Interviewer: The target is ribosome-binding factor A from Gammaproteobacteria: MPRDYPRTRRVGEQIQRELAMLVREQIKDPRLGMTTVSAVQVSRDFSHAKVYVTVLGEPEVQRQSLQVLRRAAGFLRHELGRRMLIRTVPELHFVYDESIERGSRLSDLIEQAVTEDKARHRD

The starting binder is a nanobody, numbered sequentially like the target: EVQLVESGGGLVQPGGSLRLSCAASGRGFSNYDLAWYRQAPGKGRELVAGIWSDGSPAYADSVKGRFTISRDNAKNTLYLQMNSLRPEDTAVYYCAAQWDPSSGPSPGGGGFKLYWGQGTLVTVSS

Predicted complex (target, then binder):
């Protein structure tokens, strides 16, 4: 029974909100395009967070923006810790949201959860 | 899905002003993030200004203080007010839209597809 799923999801949603603001307000690199934090998945032990982003722009702008975010990950982690008042702030791993559609991303998450549930019940 | 049509381009002298409009058709305009891109001859498209679905704007450094982006969700229209125009602002200006991932699933399953208008030419020259 994944008792940690609701807590990791709540923390992920909070991180998503805080990172959206931090990226817009605190990253001043001109190579950063118009970036949206589309989802945050926090590991069960809260040590890592996969941060999915989209960038309104062509692929080169998207790649540059991802590099800027990855270079800024330590700074963003530090600022996130100041805002959330948590002792352990997850390491941030930025990935471009390769799902073409937000609905497709959501459907994939539902299918993954169903598939993982079926695998757990086979035994 | 959304269709975008730009207007308001033209020939203007350096130091002059223009206002671009982008009329959108389709559902859910208020849930799109919007942007103006431009493409000068022989160059790639570059972001000029963007405005998220919540109305927050962002600008390229080259246009800060001179250009103002705005949206009117009641009219399904995106605007770009361009002041103090320079010859280097000469380009085809494109409106772009992408569904805000924070607004839930896009209508019709279009997801994060990037929609473009056909462009409007701005020429800044004596």
């Amino acid at each position: 029974m994944p008792r940690d799923y609701p807590r990791t999801r709540r923390v992920g949603e909070q991180i998503q909100r805080e990172l959206a603001m931090l990226v817009r307000e605190q990253i001043k690199d001109p190579r950063l395009g118009m970036t949206t934090v589309s989802a945050v998945q926090v590991s069960r032990d809260f040590s890592h967070a996969k941060v999915y982003v989209t960038v309104l722009g062509e692929p080169e702008v998207q790649r540059q923006s991802l590099q800027v975010l990855r270079r800024a990950a330590g700074f963003l982690r530090h600022e996130l810790g100041r805002r959330m008042l948590i002792r352990t702030v997850p390491e941030l791993h930025f990935v471009y949201d390769e799902s073409i559609e937000r609905g497709s991303r959501l459907s994939d998450l539902i299918e993954q959860a169903v598939t993982e549930d079926k695998a757990r019940h086979r035994d | 899905e959304v269709q975008l049509v730009e207007s308001g381009g033209g020939l203007v002298q350096p130091g002059g002003s223009l206002r671009l409009s982008c009329a959108a058709s389709g559902r859910g305009f208020s849930n799109y993030d919007l942007a103006w891109y431009r493409q000068a001859p022989g160059k790639g498209r570059e972001l000029v200004a963007g405005i998220w679905s919540d109305g927050s704007p962002a600008y390229a450094d080259s246009v800060k203080g001179r250009f103002t982006i705005s949206r009117d969700n009641a009219k399904n229209t995106l605007y770009l007010q361009m002041n103090s125009l320079r010859p280097e602002d000469t380009a085809v200006y494109y409106c772009a839209a992408q569904w805000d991932p924070s607004s839930g699933p896009s209508p019709g399953g279009g997801g994060f597809k990037l929609y473009w208008g056909q462009g409007t030419l701005v020429t800044v020259s004596s």

Designer: All structures and outcomes here are computed predictions, untested by experiment.

Interviewer: Do asparagine in place of the binder's Asp54 and alanine in place of Lys113 leave binding better or worse?

Designer: Far worse, by prediction. Asp54 in CDR2 forms a salt bridge with target Arg24, which neutral asparagine cannot do, while Lys113 in CDR3 has no lasting contact. The lost bridge is a plausible cause, but the variant has no reliable pose.

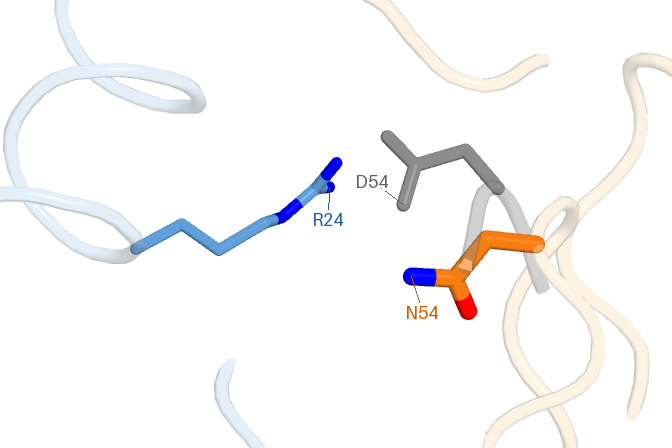
Asparagine (orange) in place of Asp54 (gray), with target Arg24 (blue). Throughout, dashed lines are the polar contacts of just the one model drawn; the text counts only contacts that most of the models share.

Interviewer: Good or bad for binding: serine in place of Gln98?

Designer: Very good in the model, and this becomes the incumbent. Gln98 in CDR3 rests against target Leu56, whereas the shorter serine only grazes it. The contacts don't explain the gain.

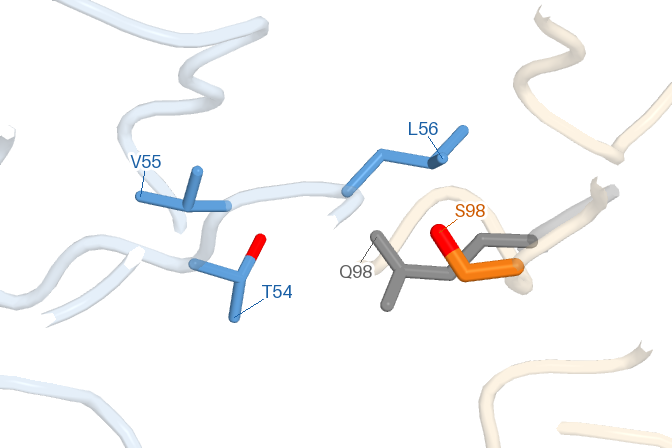
Serine in place of Gln98, with target Thr54, Val55 and Leu56.

Interviewer: Do tyrosine in place of Ile51 and leucine in place of Pro101 weaken binding?

Designer: Yes, predicted binding falls sharply, and no dependable pose emerges. Ile51 in CDR2 only brushes target Met34, while Pro101 in CDR3 lies against target Thr36 and Ser38. Tyrosine may crowd the fold, or losing proline may loosen the loop.

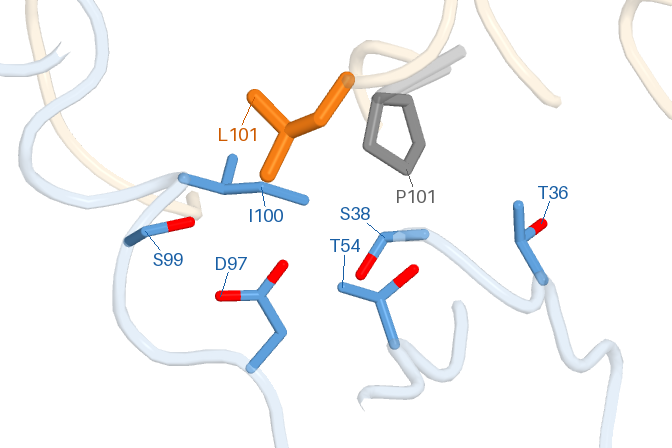
Leucine in place of Pro101, overlaid on the earlier pose, with target Thr36 and Ser38.

Interviewer: Does the variant with asparagine in place of Asp33 and threonine in place of Leu114 enhance binding?

Designer: Yes, it is predicted to, and it becomes the incumbent. In CDR1, Asn33 keeps the hydrogen bond to target Thr36 but gives up packing against Met34. In CDR3, Thr114 sits against target Leu56 and Gly57 as leucine does, and this more polar residue adds a hydrogen bond to the Gly57 backbone. Binder Ser98 and Trp116 also gain packing there. Neither substitution can take sole credit.

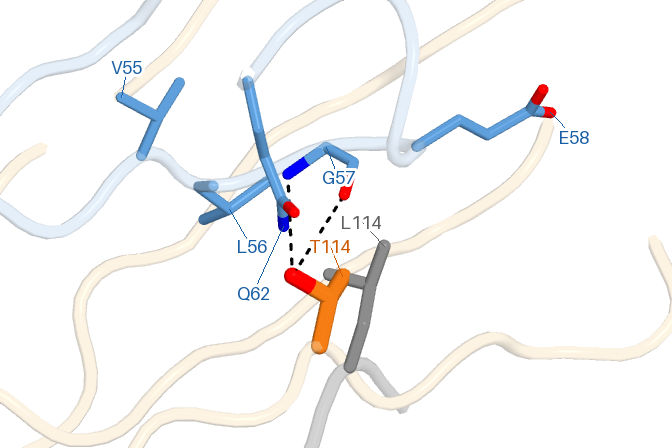
Threonine in place of Leu114, with target Leu56 and Gly57.

Interviewer: With lysine in place of Gly104 and threonine in place of Phe112, is binding tighter or looser?

Designer: Neither; it is modelled as about equal, so the incumbent stays. In CDR3, position 104 makes no persistent contact either way. Thr112 still meets target Thr54 and trades Asp97 for Tyr96, suggesting that the aromatic ring is dispensable.

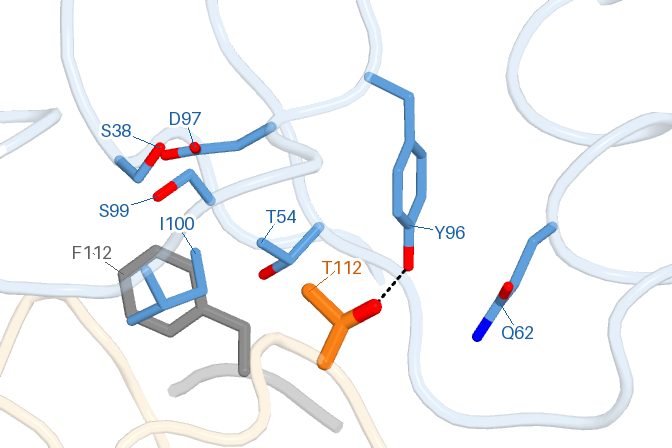
Threonine in place of Phe112, with target Thr54, Tyr96 and Asp97.

Interviewer: Is binding better or worse with glutamate in place of Trp52?

Designer: Much worse, the model says. Trp52 in CDR2 lies against target Arg24 and Met34 and hydrogen-bonds to Thr36. Glutamate still touches Met34 and pairs with Arg24, but the hydrogen bond goes, as does binder Asp54's salt bridge. A new charge pair seems a poor exchange for the broad ring.

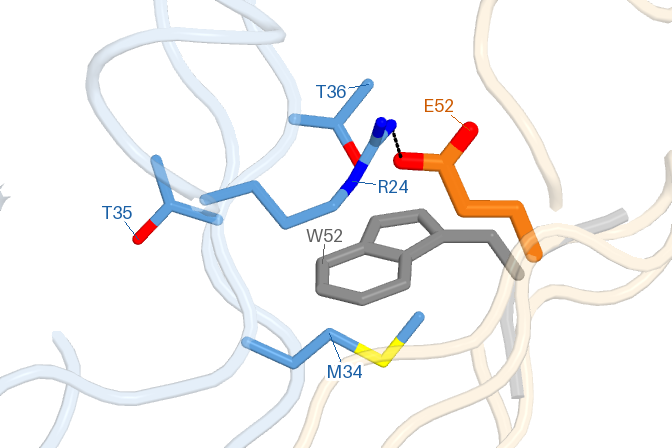
Glutamate in place of Trp52, with target Arg24, Met34 and Thr36.

Interviewer: Is glutamine in place of Ser98 good or bad?

Designer: Good, by prediction, and it is carried forward. Like serine, glutamine contacts target Leu56, but its longer reach adds hydrogen bonds to Thr54 and the Val55 backbone. This reverses an earlier favorable substitution, so the preference here appears to depend on binder positions 33 and 114, which now differ.

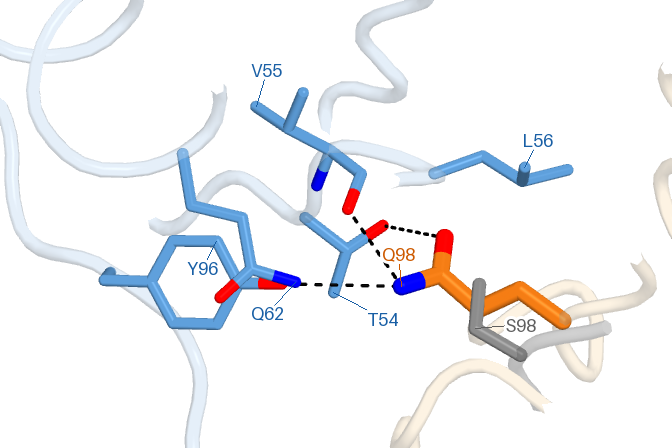
Glutamine in place of Ser98, with target Thr54, Val55 and Leu56.

Interviewer: Do methionine in place of Leu34 and glutamine in place of Trp52 weaken binding?

Designer: Yes, the computed loss is large. Either residue at CDR1 position 34 only skims the target. Gln52 hardly reaches target Arg24 and Met34 and lacks tryptophan's hydrogen bonds to Thr36 and the Thr35 backbone. Binder Asp54 again loses its bridge, suggesting that the ring helps position Arg24.

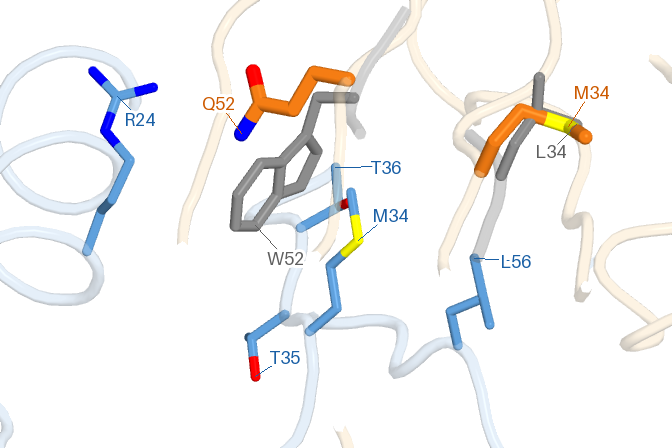
Glutamine in place of Trp52 and methionine in place of Leu34, with target Arg24, Met34 and Leu56.

Interviewer: Do asparagine in place of Leu34 and isoleucine in place of Asp100 enhance binding?

Designer: No, they reduce predicted binding. Position 34 stays peripheral, while Ile100 in CDR3 settles against target Thr36, which aspartate only brushes. However, the pose shifts, and binder Trp52 and Gln98 lose their hydrogen bonds to target Thr36 and Val55, respectively, which may outweigh the new packing.

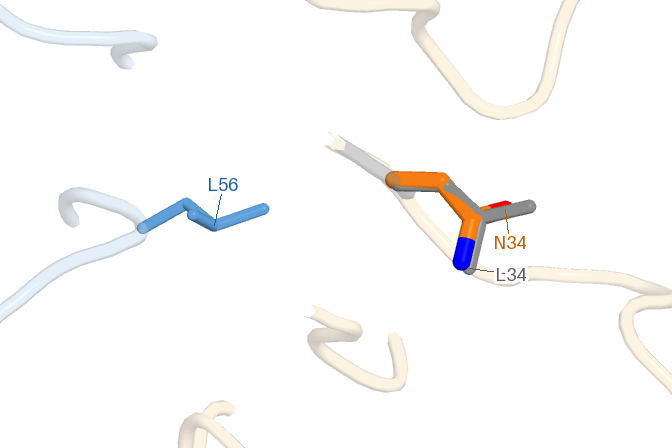
Asparagine in place of Leu34, with target Leu56 and the old binder overlaid on the new pose.

Interviewer: With glutamate in place of Trp52 and arginine in place of Phe112, does it bind more tightly or more loosely?

Designer: Far more loosely in the model. Arg112 stays against target Thr54 and forms a salt bridge with Asp97, while Glu52 pairs with target Arg24. Yet the pose moves, and tryptophan's contacts and binder Asp54's bridge disappear. Glu52 is damaging alone, so it is the likelier cause.

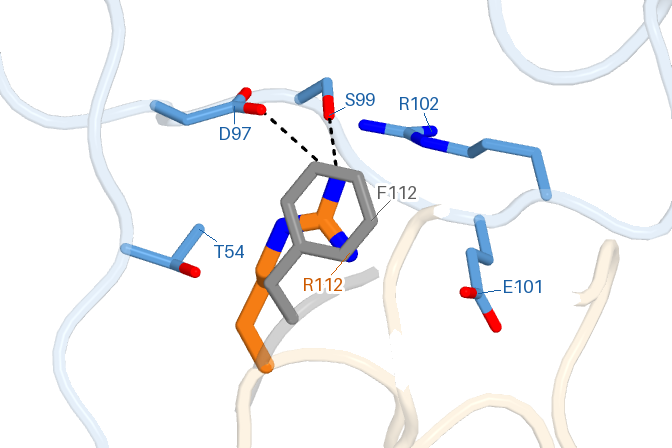
Arginine in place of Phe112, with target Thr54, Asp97 and Ser99.

Interviewer: Tell me whether aspartate in place of Asn33 and serine in place of Asp54 leave binding better or worse.

Designer: Far worse, as computed. Asp33 lacks asparagine's hydrogen bond to target Thr36 here, and short, neutral Ser54 loses hold of target Arg24. Binder Trp52 also loses its bond to the target backbone. The separate costs are unknown.

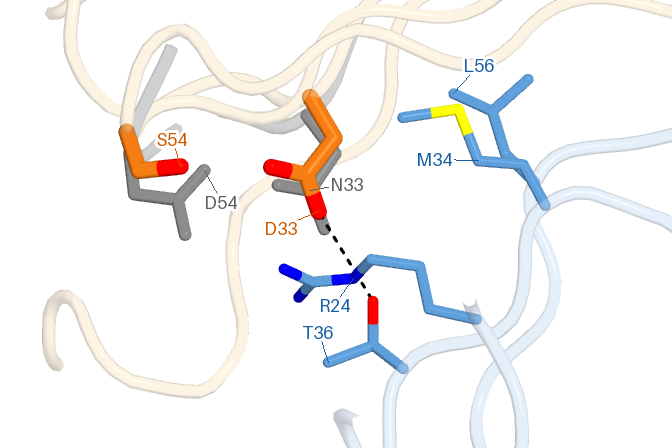
Aspartate in place of Asn33 and serine in place of Asp54, with target Arg24 and Thr36.

Interviewer: Good or bad: proline in place of Asp54 and tyrosine in place of Ala96?

Designer: Very bad for predicted binding. Proline forfeits the bridge to target Arg24. Ala96 in CDR3 scarcely meets target Leu56, whereas tyrosine lies against target Ile100 in a different pose. The lost charge, the constrained backbone or the added bulk could be responsible.

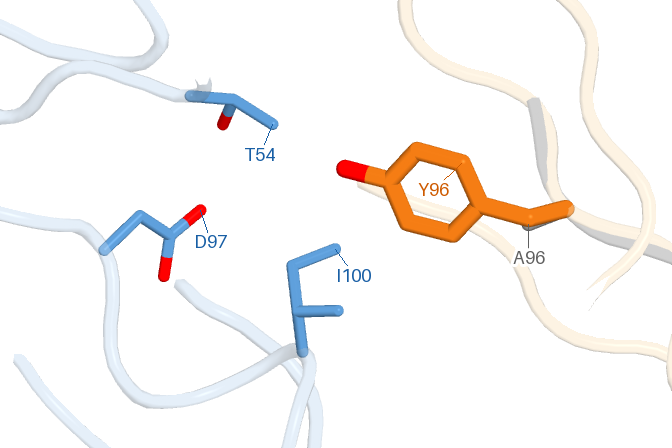
Tyrosine in place of Ala96, with target Thr54, Asp97 and Ile100 and the old binder overlaid on the new pose.

Interviewer: Do serine in place of Asn33 and alanine in place of Gly108 weaken binding?

Designer: No, modelled binding looks about the same, and the incumbent stays. Serine drops the hydrogen bond to target Thr36, so that bond seems inessential. Neither residue at CDR3 position 108 holds a contact.

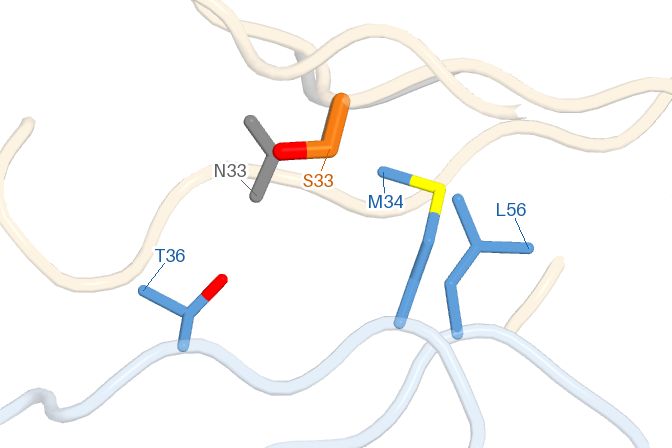
Serine in place of Asn33, with target Met34, Thr36 and Leu56.

Interviewer: Does tyrosine in place of Asn33 enhance binding?

Designer: No, it greatly reduces expected binding. Tyrosine replaces the hydrogen bond to target Thr36 with packing, and binder Trp52 loses its bonds to target Thr35 and Thr36. Since serine is tolerated, the trouble is probably bulk disturbing the tryptophan.

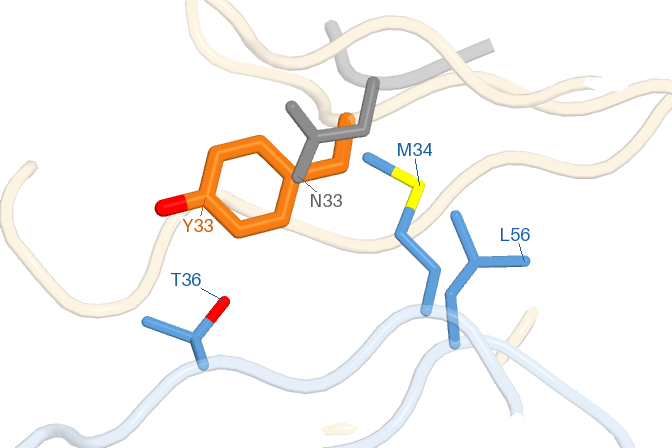
Tyrosine in place of Asn33, with target Met34, Thr36 and Leu56.

Interviewer: Is binding tighter or looser with tryptophan in place of Gln98?

Designer: Much looser by prediction, with no trustworthy pose. The rigid ring probably cannot fit where glutamine lies against target Leu56 and bonds to Thr54 and Val55.

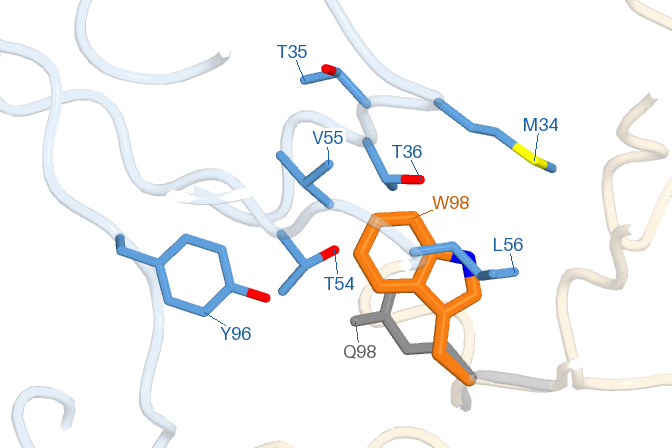
Tryptophan in place of Gln98, overlaid on the earlier pose, with target Thr54, Val55 and Leu56.

Interviewer: Do phenylalanine in place of Ala35 and phenylalanine in place of Pro101 leave binding better or worse?

Designer: Far worse in the model, which cannot place this variant reliably. Ala35 in CDR1 fits against target Leu56, and binder Pro101 against target Thr36 and Ser38. Either spot may lack room for an aromatic ring.

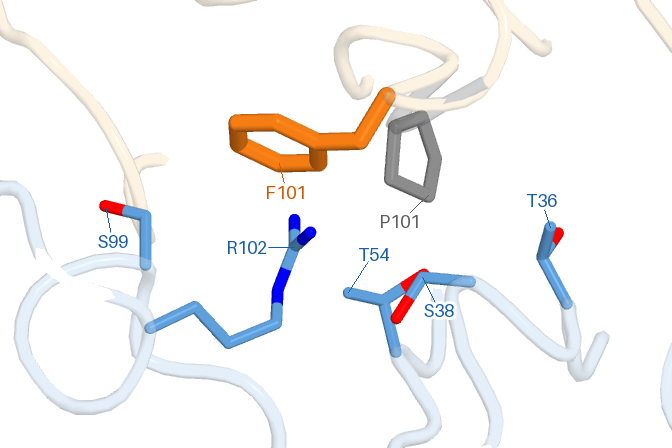
Phenylalanine in place of Pro101, overlaid on the earlier pose, with target Thr36 and Ser38.

Interviewer: Which design is best overall?

Designer: The one with asparagine in place of Asp33, threonine in place of Leu114, and Gln98 restored. It has a confidently modelled interface and is predicted to bind far better than the start: EVQLVESGGGLVQPGGSLRLSCAASGRGFSNYNLAWYRQAPGKGRELVAGIWSDGSPAYADSVKGRFTISRDNAKNTLYLQMNSLRPEDTAVYYCAAQWDPSSGPSPGGGGFKTYWGQGTLVTVSS

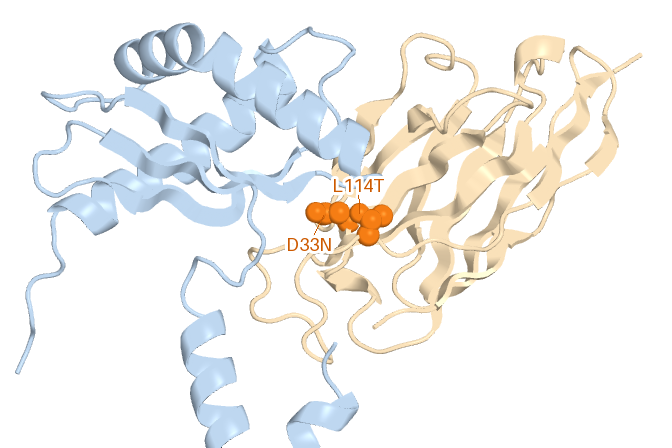
The final complex, with the target pale blue, the binder pale orange and side chains differing from the start as orange spheres.

Interviewer: What does this target want from a binder?

Designer: The predictions favor Trp52's broad ring against target Arg24 and Met34, with acidic Asp54 pairing with that arginine. They favor compact residues nearby: asparagine or serine at binder position 33, and probably Ala35 and Pro101.

Along target Thr54 to Gly57, they favor hydrogen bonding from binder Gln98 together with Thr114. Framework Tyr37, Arg45 and Trp116 also engage target Leu56 to Glu58, though no variant tests them. Binder position 112 appears to accept phenylalanine or threonine.

They disfavor bulky rings at binder positions 33 and 98, and any new contact that costs those of Trp52 or Asp54.